Designing a nanobody against a cold-shock domain protein

The target is a cold-shock domain protein with this sequence: MAAGTVKWFNAEKGFGFIEQDGGGADVFAHYSNIAAQGFRELLEGQKVNFDIAQGQKGPTAENIVPA

The binder starts as this nanobody, numbered straight along its chain rather than by an antibody scheme: QVQLQESGGGLVQAGGSLRLSCAASGNIDSILINGWYRQAPGKERELVASILFVGDTDYADSVKGRFTISRDNAKNTVYLQMNSLKPEDTAVYYCAALGRAKATKDPYRPSAYQYWGQGTQVTVSS

Folding the sequences together gives this model.
Amino acid sequence: MAAGTVKWFNAEKGFGFIEQDGGGADVFAHYSNIAAQGFRELLEGQKVNFDIAQGQKGPTAENIVPA
Amino acid sequence: QVQLQESGGGLVQAGGSLRLSCAASGNIDSILINGWYRQAPGKERELVASILFVGDTDYADSVKGRFTISRDNAKNTVYLQMNSLKPEDTAVYYCAALGRAKATKDPYRPSAYQYWGQGTQVTVSS
Repeated sequence: MAAGTVKWFNAEKGFGFIEQDGGGADVFAHYSNIAAQGFRELLEGQKVNFDIAQGQKGPTAENIVPA
Repeated sequence: QVQLQESGGGLVQAGGSLRLSCAASGNIDSILINGWYRQAPGKERELVASILFVGDTDYADSVKGRFTISRDNAKNTVYLQMNSLKPEDTAVYYCAALGRAKATKDPYRPSAYQYWGQGTQVTVSS
């Protein structure tokens, strides 16, 4: 479980990036990986916990929850 | 660096169909979004369709229901299937790609894309 802050999230397109606590590459966040019922979006500056999966196009956040 | 090569343009009668192809080579693992843009004479380049690497698609309102973007990851090729073509679709069509290092909050703008093909002419006669 990693922690970070939402760098930006485009709610219309359903994706954005998370800046990891302690450094590291920005992590891609897709709306389908937000672990919440209802409206799935993130807000710039929101603190989150998530799992990191290494995809073919770089790190992706899974199981994204409010910290 | 990424190189993009379009093909499939041409002359077609209104109501007809064309399929454009965009083959990518080079550092393709960095590509986050592929897109198709078009530019008609005297107009600004506009988004036609885009596809995110996880499969999400987006379309300009003027082409919804008529055009379909798709990607074949094994061939590193993005397609634009254009059906029910209208004279208003006449333009040079460009494929474009955005790498994750340059990703911004607004990936619709042409300025957000770092790699472009040479363009292919599509002409729809009435």

All structures and outcomes here are computed predictions, not measurements, and real binding may differ.

Can you tell me what the binder mutations V54Y and Y108E do to predicted affinity for the target? They raise it. In the binder's CDR2 loop, V54 touches only target H30, whereas the larger tyrosine also reaches F28 and T60 and hydrogen bonds to N33. In CDR3, Y108 rests against target K13, and glutamate keeps that contact and adds a salt bridge, despite the nearby negative charge of target E12. Either mutation could be responsible, and both go forward in the template, our best design so far.

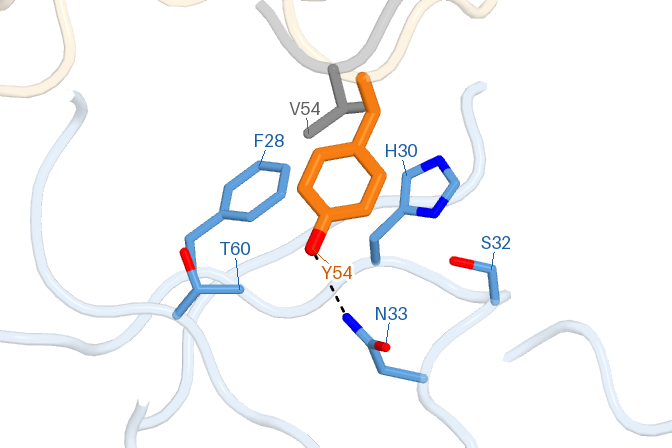
V54Y is shown with target F28, H30, N33 and T60, with the old side chain gray, the new one orange and the target's residues blue. Only one of the repeated predictions is pictured each time, with dashes for its possible hydrogen bonds; some don't hold up in repeat predictions, and the text doesn't count them.

Does modelled binding survive R100W intact? No, it weakens. The CDR3 arginine lies against target F17, G58 and P59 and hydrogen bonds to the backbone of D26, K57 and P59. Tryptophan contacts target F17, F28, K57 and G58 but makes none of those bonds. Aromatic packing seems a poor exchange for arginine's spread of hydrogen bond donors, and the template keeps R100.

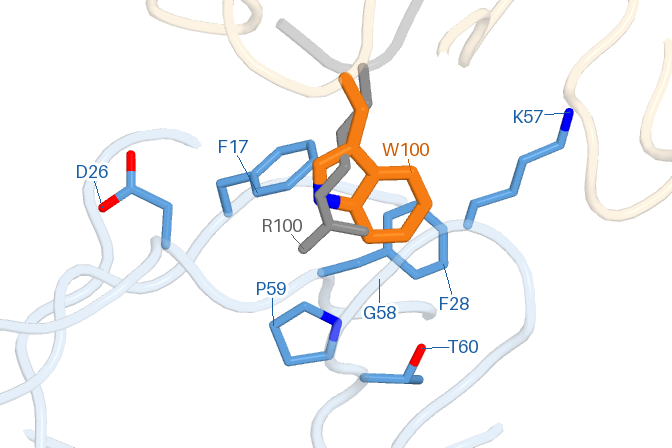
R100W is shown among target F17, D26, F28, K57, G58 and P59.

Is predicted binding preserved, improved or reduced following A103Y? Reduced. This CDR3 alanine touches target F17, and tyrosine adds target W8. Meanwhile, binder R100 loses contact with target P59, and binder P107 with target K13. The bulky ring may nudge the loop out of place, so an added aromatic contact need not be a gain overall. Alanine stays.

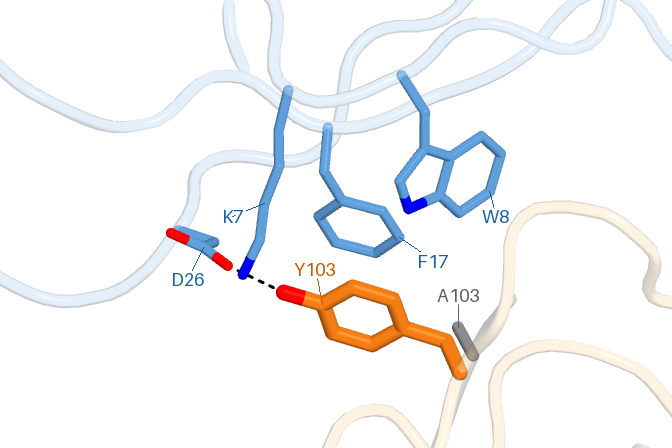
A103Y is shown near target K7, W8, F17 and D26.

What do L52I and Y54W do to expected affinity? They lower it sharply. In the template, L52 of CDR2 sits against target F15 and F28, while binder Y54 hydrogen bonds to target N33. The variant cannot be placed reliably on the target, so its contacts are unknown. Isoleucine branches closer to the backbone, and tryptophan is bulkier and lacks the hydroxyl. Either might spoil the fit, and neither is kept.

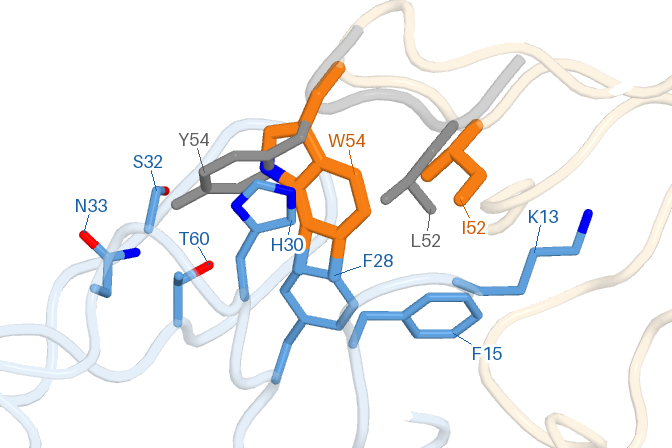
Y54W and L52I are shown with target F15, F28, H30, N33 and T60.

Does computed binding come through D58S and R100L intact? No, it weakens greatly, and no dependable binding arrangement emerges. Serine cannot replace the salt bridge from binder D58 to target K13, and leucine's side chain cannot donate R100's hydrogen bonds to the target backbone. With both changed together, we cannot divide the blame. The template stands.

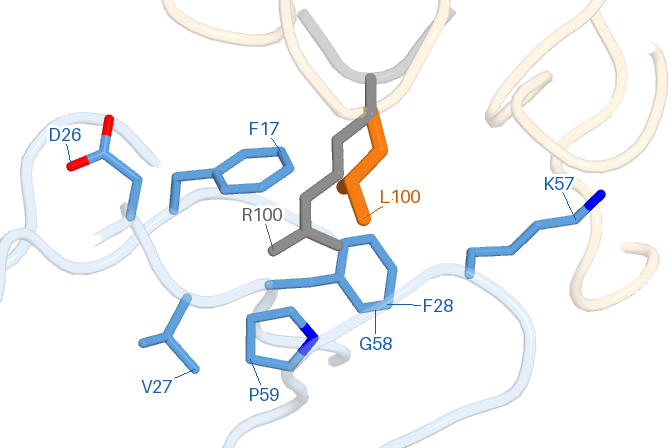
R100L is shown beside target F17, D26, K57, G58 and P59.

Following Y54G and R100T, is predicted binding preserved, improved or reduced? Much reduced, with the binder's position left uncertain. Glycine removes the ring that covers target F28, H30 and T60, while threonine is probably too short to reach the target backbone as arginine does. This likely undermines CDR2 and CDR3 at once, and we discard both mutations.

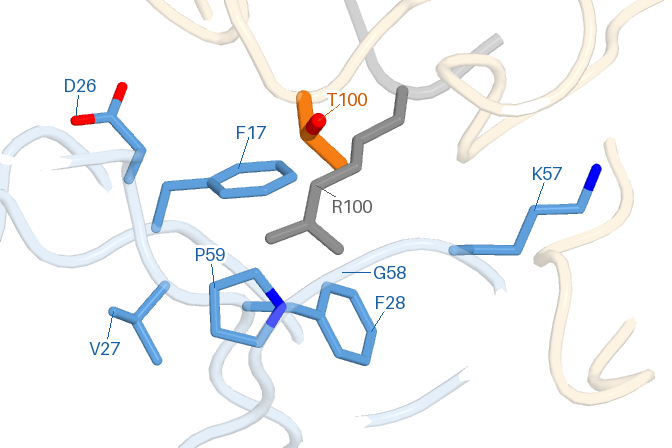
R100T is shown with target F17, D26, K57, G58 and P59.

Can you say what R100Y and T104L do to modelled affinity? They lower it a long way. Binder T104 only grazes target W8, whereas R100 is closely engaged, and a tyrosine hydroxyl cannot reproduce arginine's hydrogen bond network. That makes R100Y the likelier cause, in line with R100W, but the variant gives no trustworthy complex to inspect and T104L may contribute. Neither goes forward.

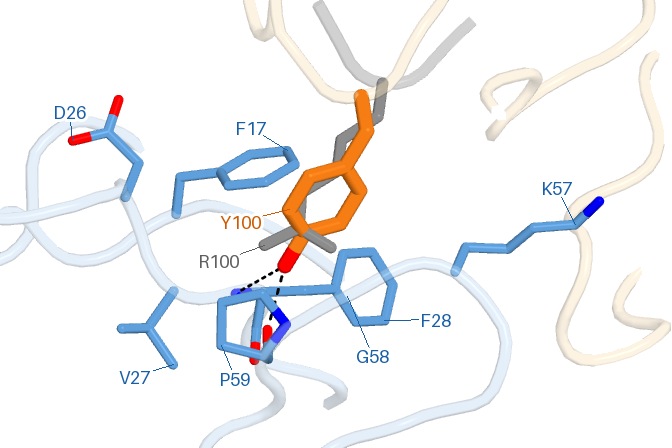
R100Y is shown among target F17, D26, F28, K57 and P59.

Does predicted binding survive D106Y and P107V intact? Yes, and it improves. At binder position 106 in CDR3, neither aspartate nor tyrosine holds a lasting contact with the target. Next door, proline touches target K13, while valine settles against target F15, a natural partner for a hydrophobic side chain. Binder L32 also gains target F28, though binder R100 and A103 let go of target P59 and F17, respectively. Removing the rigid proline may let the loop reseat, but the two mutations are not tested apart. Both join the template.

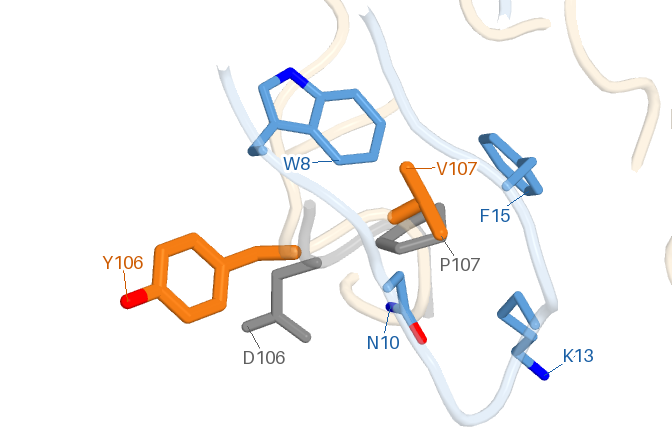
P107V and D106Y are shown with target W8, N10, K13 and F15.

Is expected binding preserved, improved or reduced after L52G and D56E? Severely reduced, and the variant finds no convincing placement. Glycine strips away the leucine side chain that meets target F15 and F28. Binder D56 both touches and hydrogen bonds to target H30, and glutamate keeps the charge but may overshoot. A hydrophobic gap or a misplaced carboxylate could explain the result, and the template is unchanged.

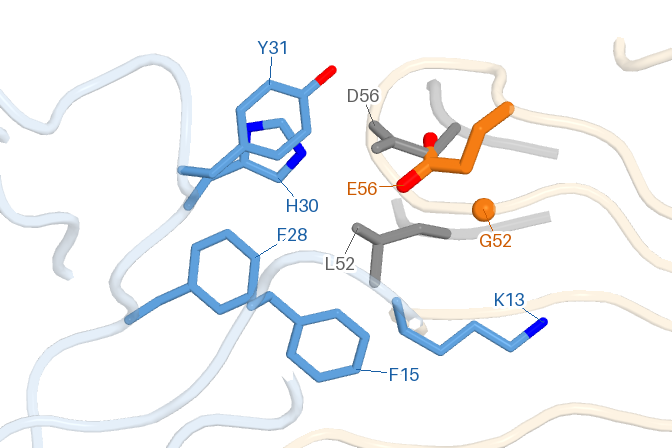
D56E and L52G are shown near target F15, F28, H30 and Y31.

What happens to computed affinity with F53L and D56Y? It falls steeply. The template's F53 lies against target F28 and K57, and its D56 engages target H30. The variant shrinks the first side chain and swaps the second for a large neutral ring. Its modelled position is too uncertain to show which contacts suffer, and both mutations are dropped.

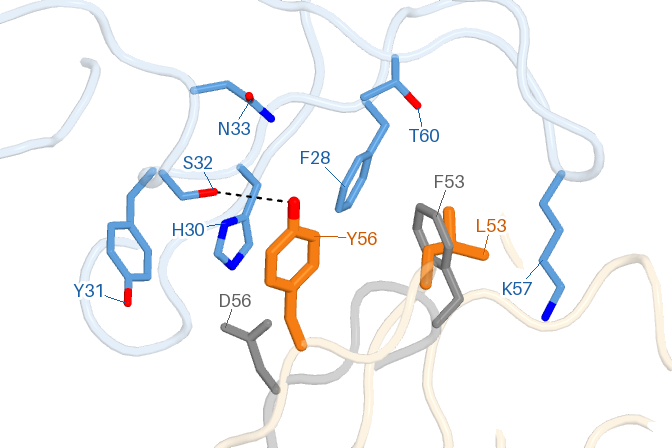
D56Y and F53L are shown with target F28, H30 and K57.

Does predicted binding withstand F53L alone? No, it weakens greatly, even with D56 in place. Leucine still touches target F28 and K57, and binder A103 picks up target W8. The losses appear in CDR1, where binder D29 gives up a hydrogen bond to target Q56 and binder I31 loses its backbone hydrogen bond to target K57. Perhaps the phenylalanine ring holds this target loop where CDR1 can reach it. F53 stays.

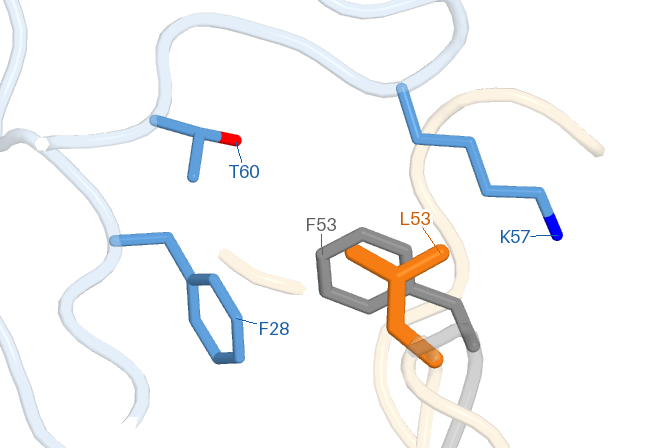
F53L is shown beside target F28, K57 and T60.

Is modelled binding preserved, improved or reduced following G99L? Improved. Neither glycine nor leucine at this CDR3 position touches the target consistently, and the only other change is that binder I33 loses target F15, so the contacts do not explain the gain. Replacing a flexible glycine might steady the loop beside R100, though that is conjecture. L99 enters the template.

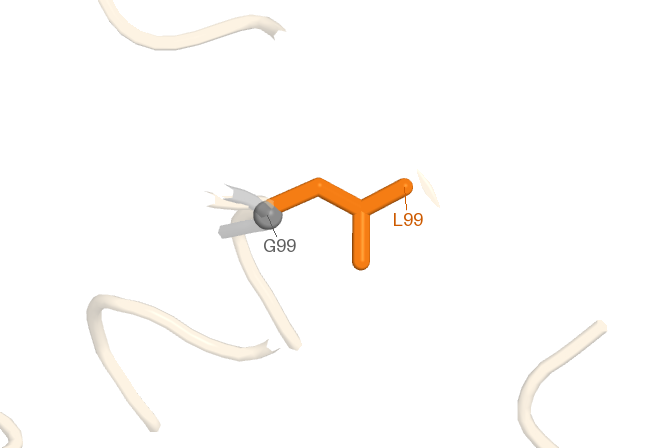
G99L is shown with no target residue close enough to be drawn.

Can you tell me what E108I does to predicted affinity? It lowers it. The binder's glutamate lies against target K13 but also near the like charge of target E12. Isoleucine removes that possible repulsion, yet it scarcely reaches K13. An acid beside the lysine appears to be worth its cost, so we keep E108.

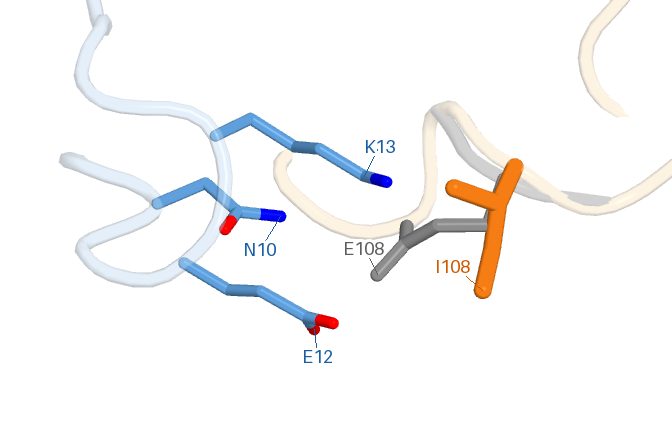
E108I is shown with target N10, E12 and K13.

Does expected binding survive L52N and D58E intact? No, it becomes far weaker. Glutamate at binder position 58 retains both the packing and the salt bridge with target K13. The polar asparagine at 52, however, loses target F28 and only brushes F15, and binder Y54 slips off target T60. The contacts point to lost hydrophobic packing at 52, although D58E cannot be cleared. Neither is adopted.

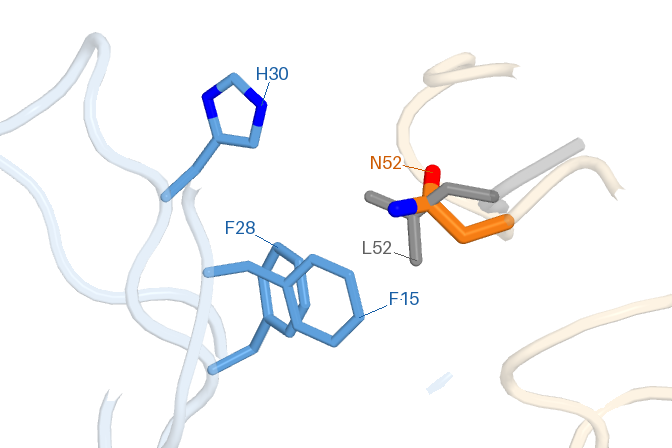
L52N is shown near target F15, F28 and H30.

With L52S and F53Y, is computed binding preserved, improved or reduced? Heavily reduced. Tyrosine keeps phenylalanine's contacts with target F28 and K57, but the small serine loses F28 and hardly meets target F15. Binder L32 shifts from target F17 to F15, and binder I33 also gains F15, as though filling in for the missing leucine. Position 52 is again the likelier cause, though the new hydroxyl at 53 could matter. The template stays as it is.

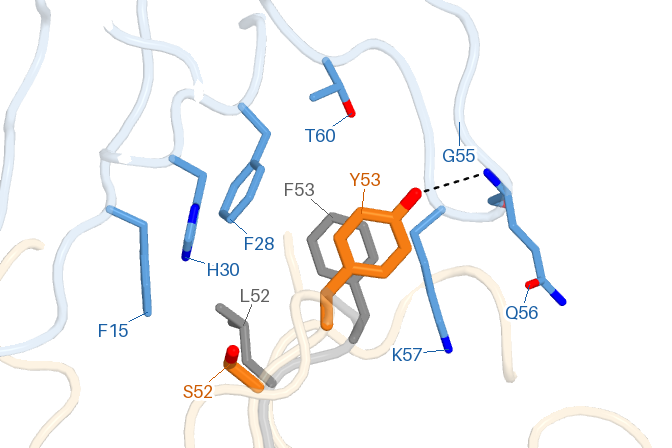
F53Y and L52S are shown with target F15, F28, Q56 and K57.

What does I31W do to predicted affinity? It lowers it substantially. I31 in CDR1 hydrogen bonds through its backbone to target K57, whereas tryptophan leaves only a glancing contact there. Binder Y54 also loses target T60, and new contacts from binder L32 and I33 to target F15, and from binder R100 to target P59, do not compensate. A bulky side chain can apparently disturb even a bond made by the backbone, so I31 remains.

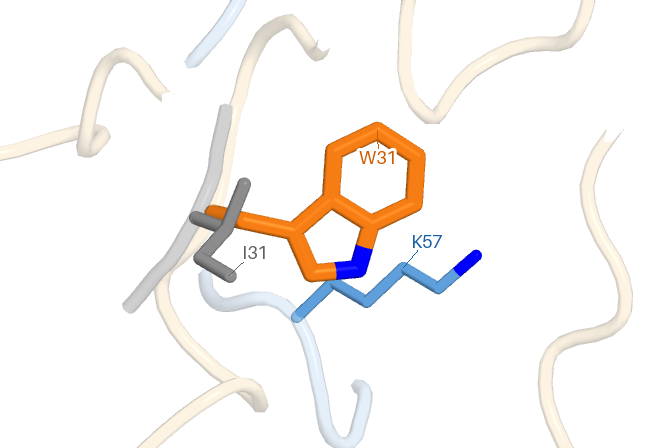
I31W is shown beside target K57.

The best design carries V54Y, G99L, D106Y, P107V and Y108E. It is predicted to bind far better than the starting nanobody, and its interface is modelled with confidence. Its sequence is: QVQLQESGGGLVQAGGSLRLSCAASGNIDSILINGWYRQAPGKERELVASILFYGDTDYADSVKGRFTISRDNAKNTVYLQMNSLKPEDTAVYYCAALLRAKATKYVERPSAYQYWGQGTQVTVSS

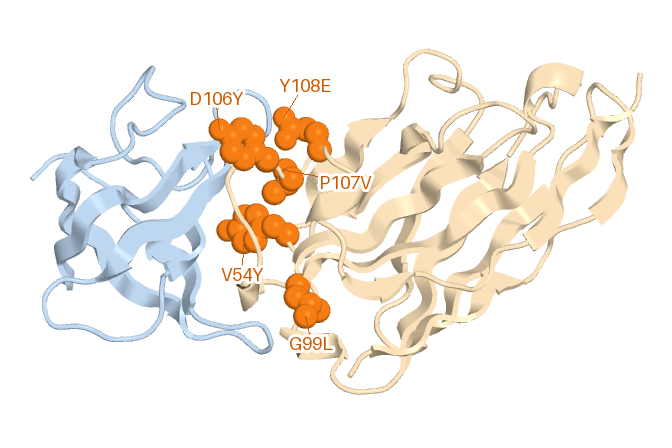
The whole final complex is shown with the target pale blue, the binder pale orange and the side chains that differ from the start as orange spheres.

So what does this target want from a binder? The predictions favor hydrophobic cover for its exposed aromatic residues: binder L52 on target F15 and F28, binder F53 on target F28 and K57, and binder L32 on target F17 and F28. Binder Y54 extends that cover to target H30 and T60 while hydrogen bonding to N33, and binder V107 meets target F15, though each of these arrives with a partner mutation.

Around that patch, the predictions favor specific polar partners. Binder position 100 calls for arginine to bond to the target backbone at D26, K57 and P59. Acids at binder positions 58 and 108 face target K13, binder D56 bonds to target H30, and the backbones of binder I31 and K105 bond to target K57 and N10, respectively. Leucine is preferred to glycine at binder position 99, even without a direct contact.

The predictions argue against replacing the binder's R100, trading F53 for leucine or E108 for isoleucine, and putting large aromatic rings at 31 or 103. Every variant that alters L52 also fares far worse, although each carries a second mutation. Added bulk seems to pay only where it leaves the existing hydrogen bonds and the fit of the loops largely undisturbed.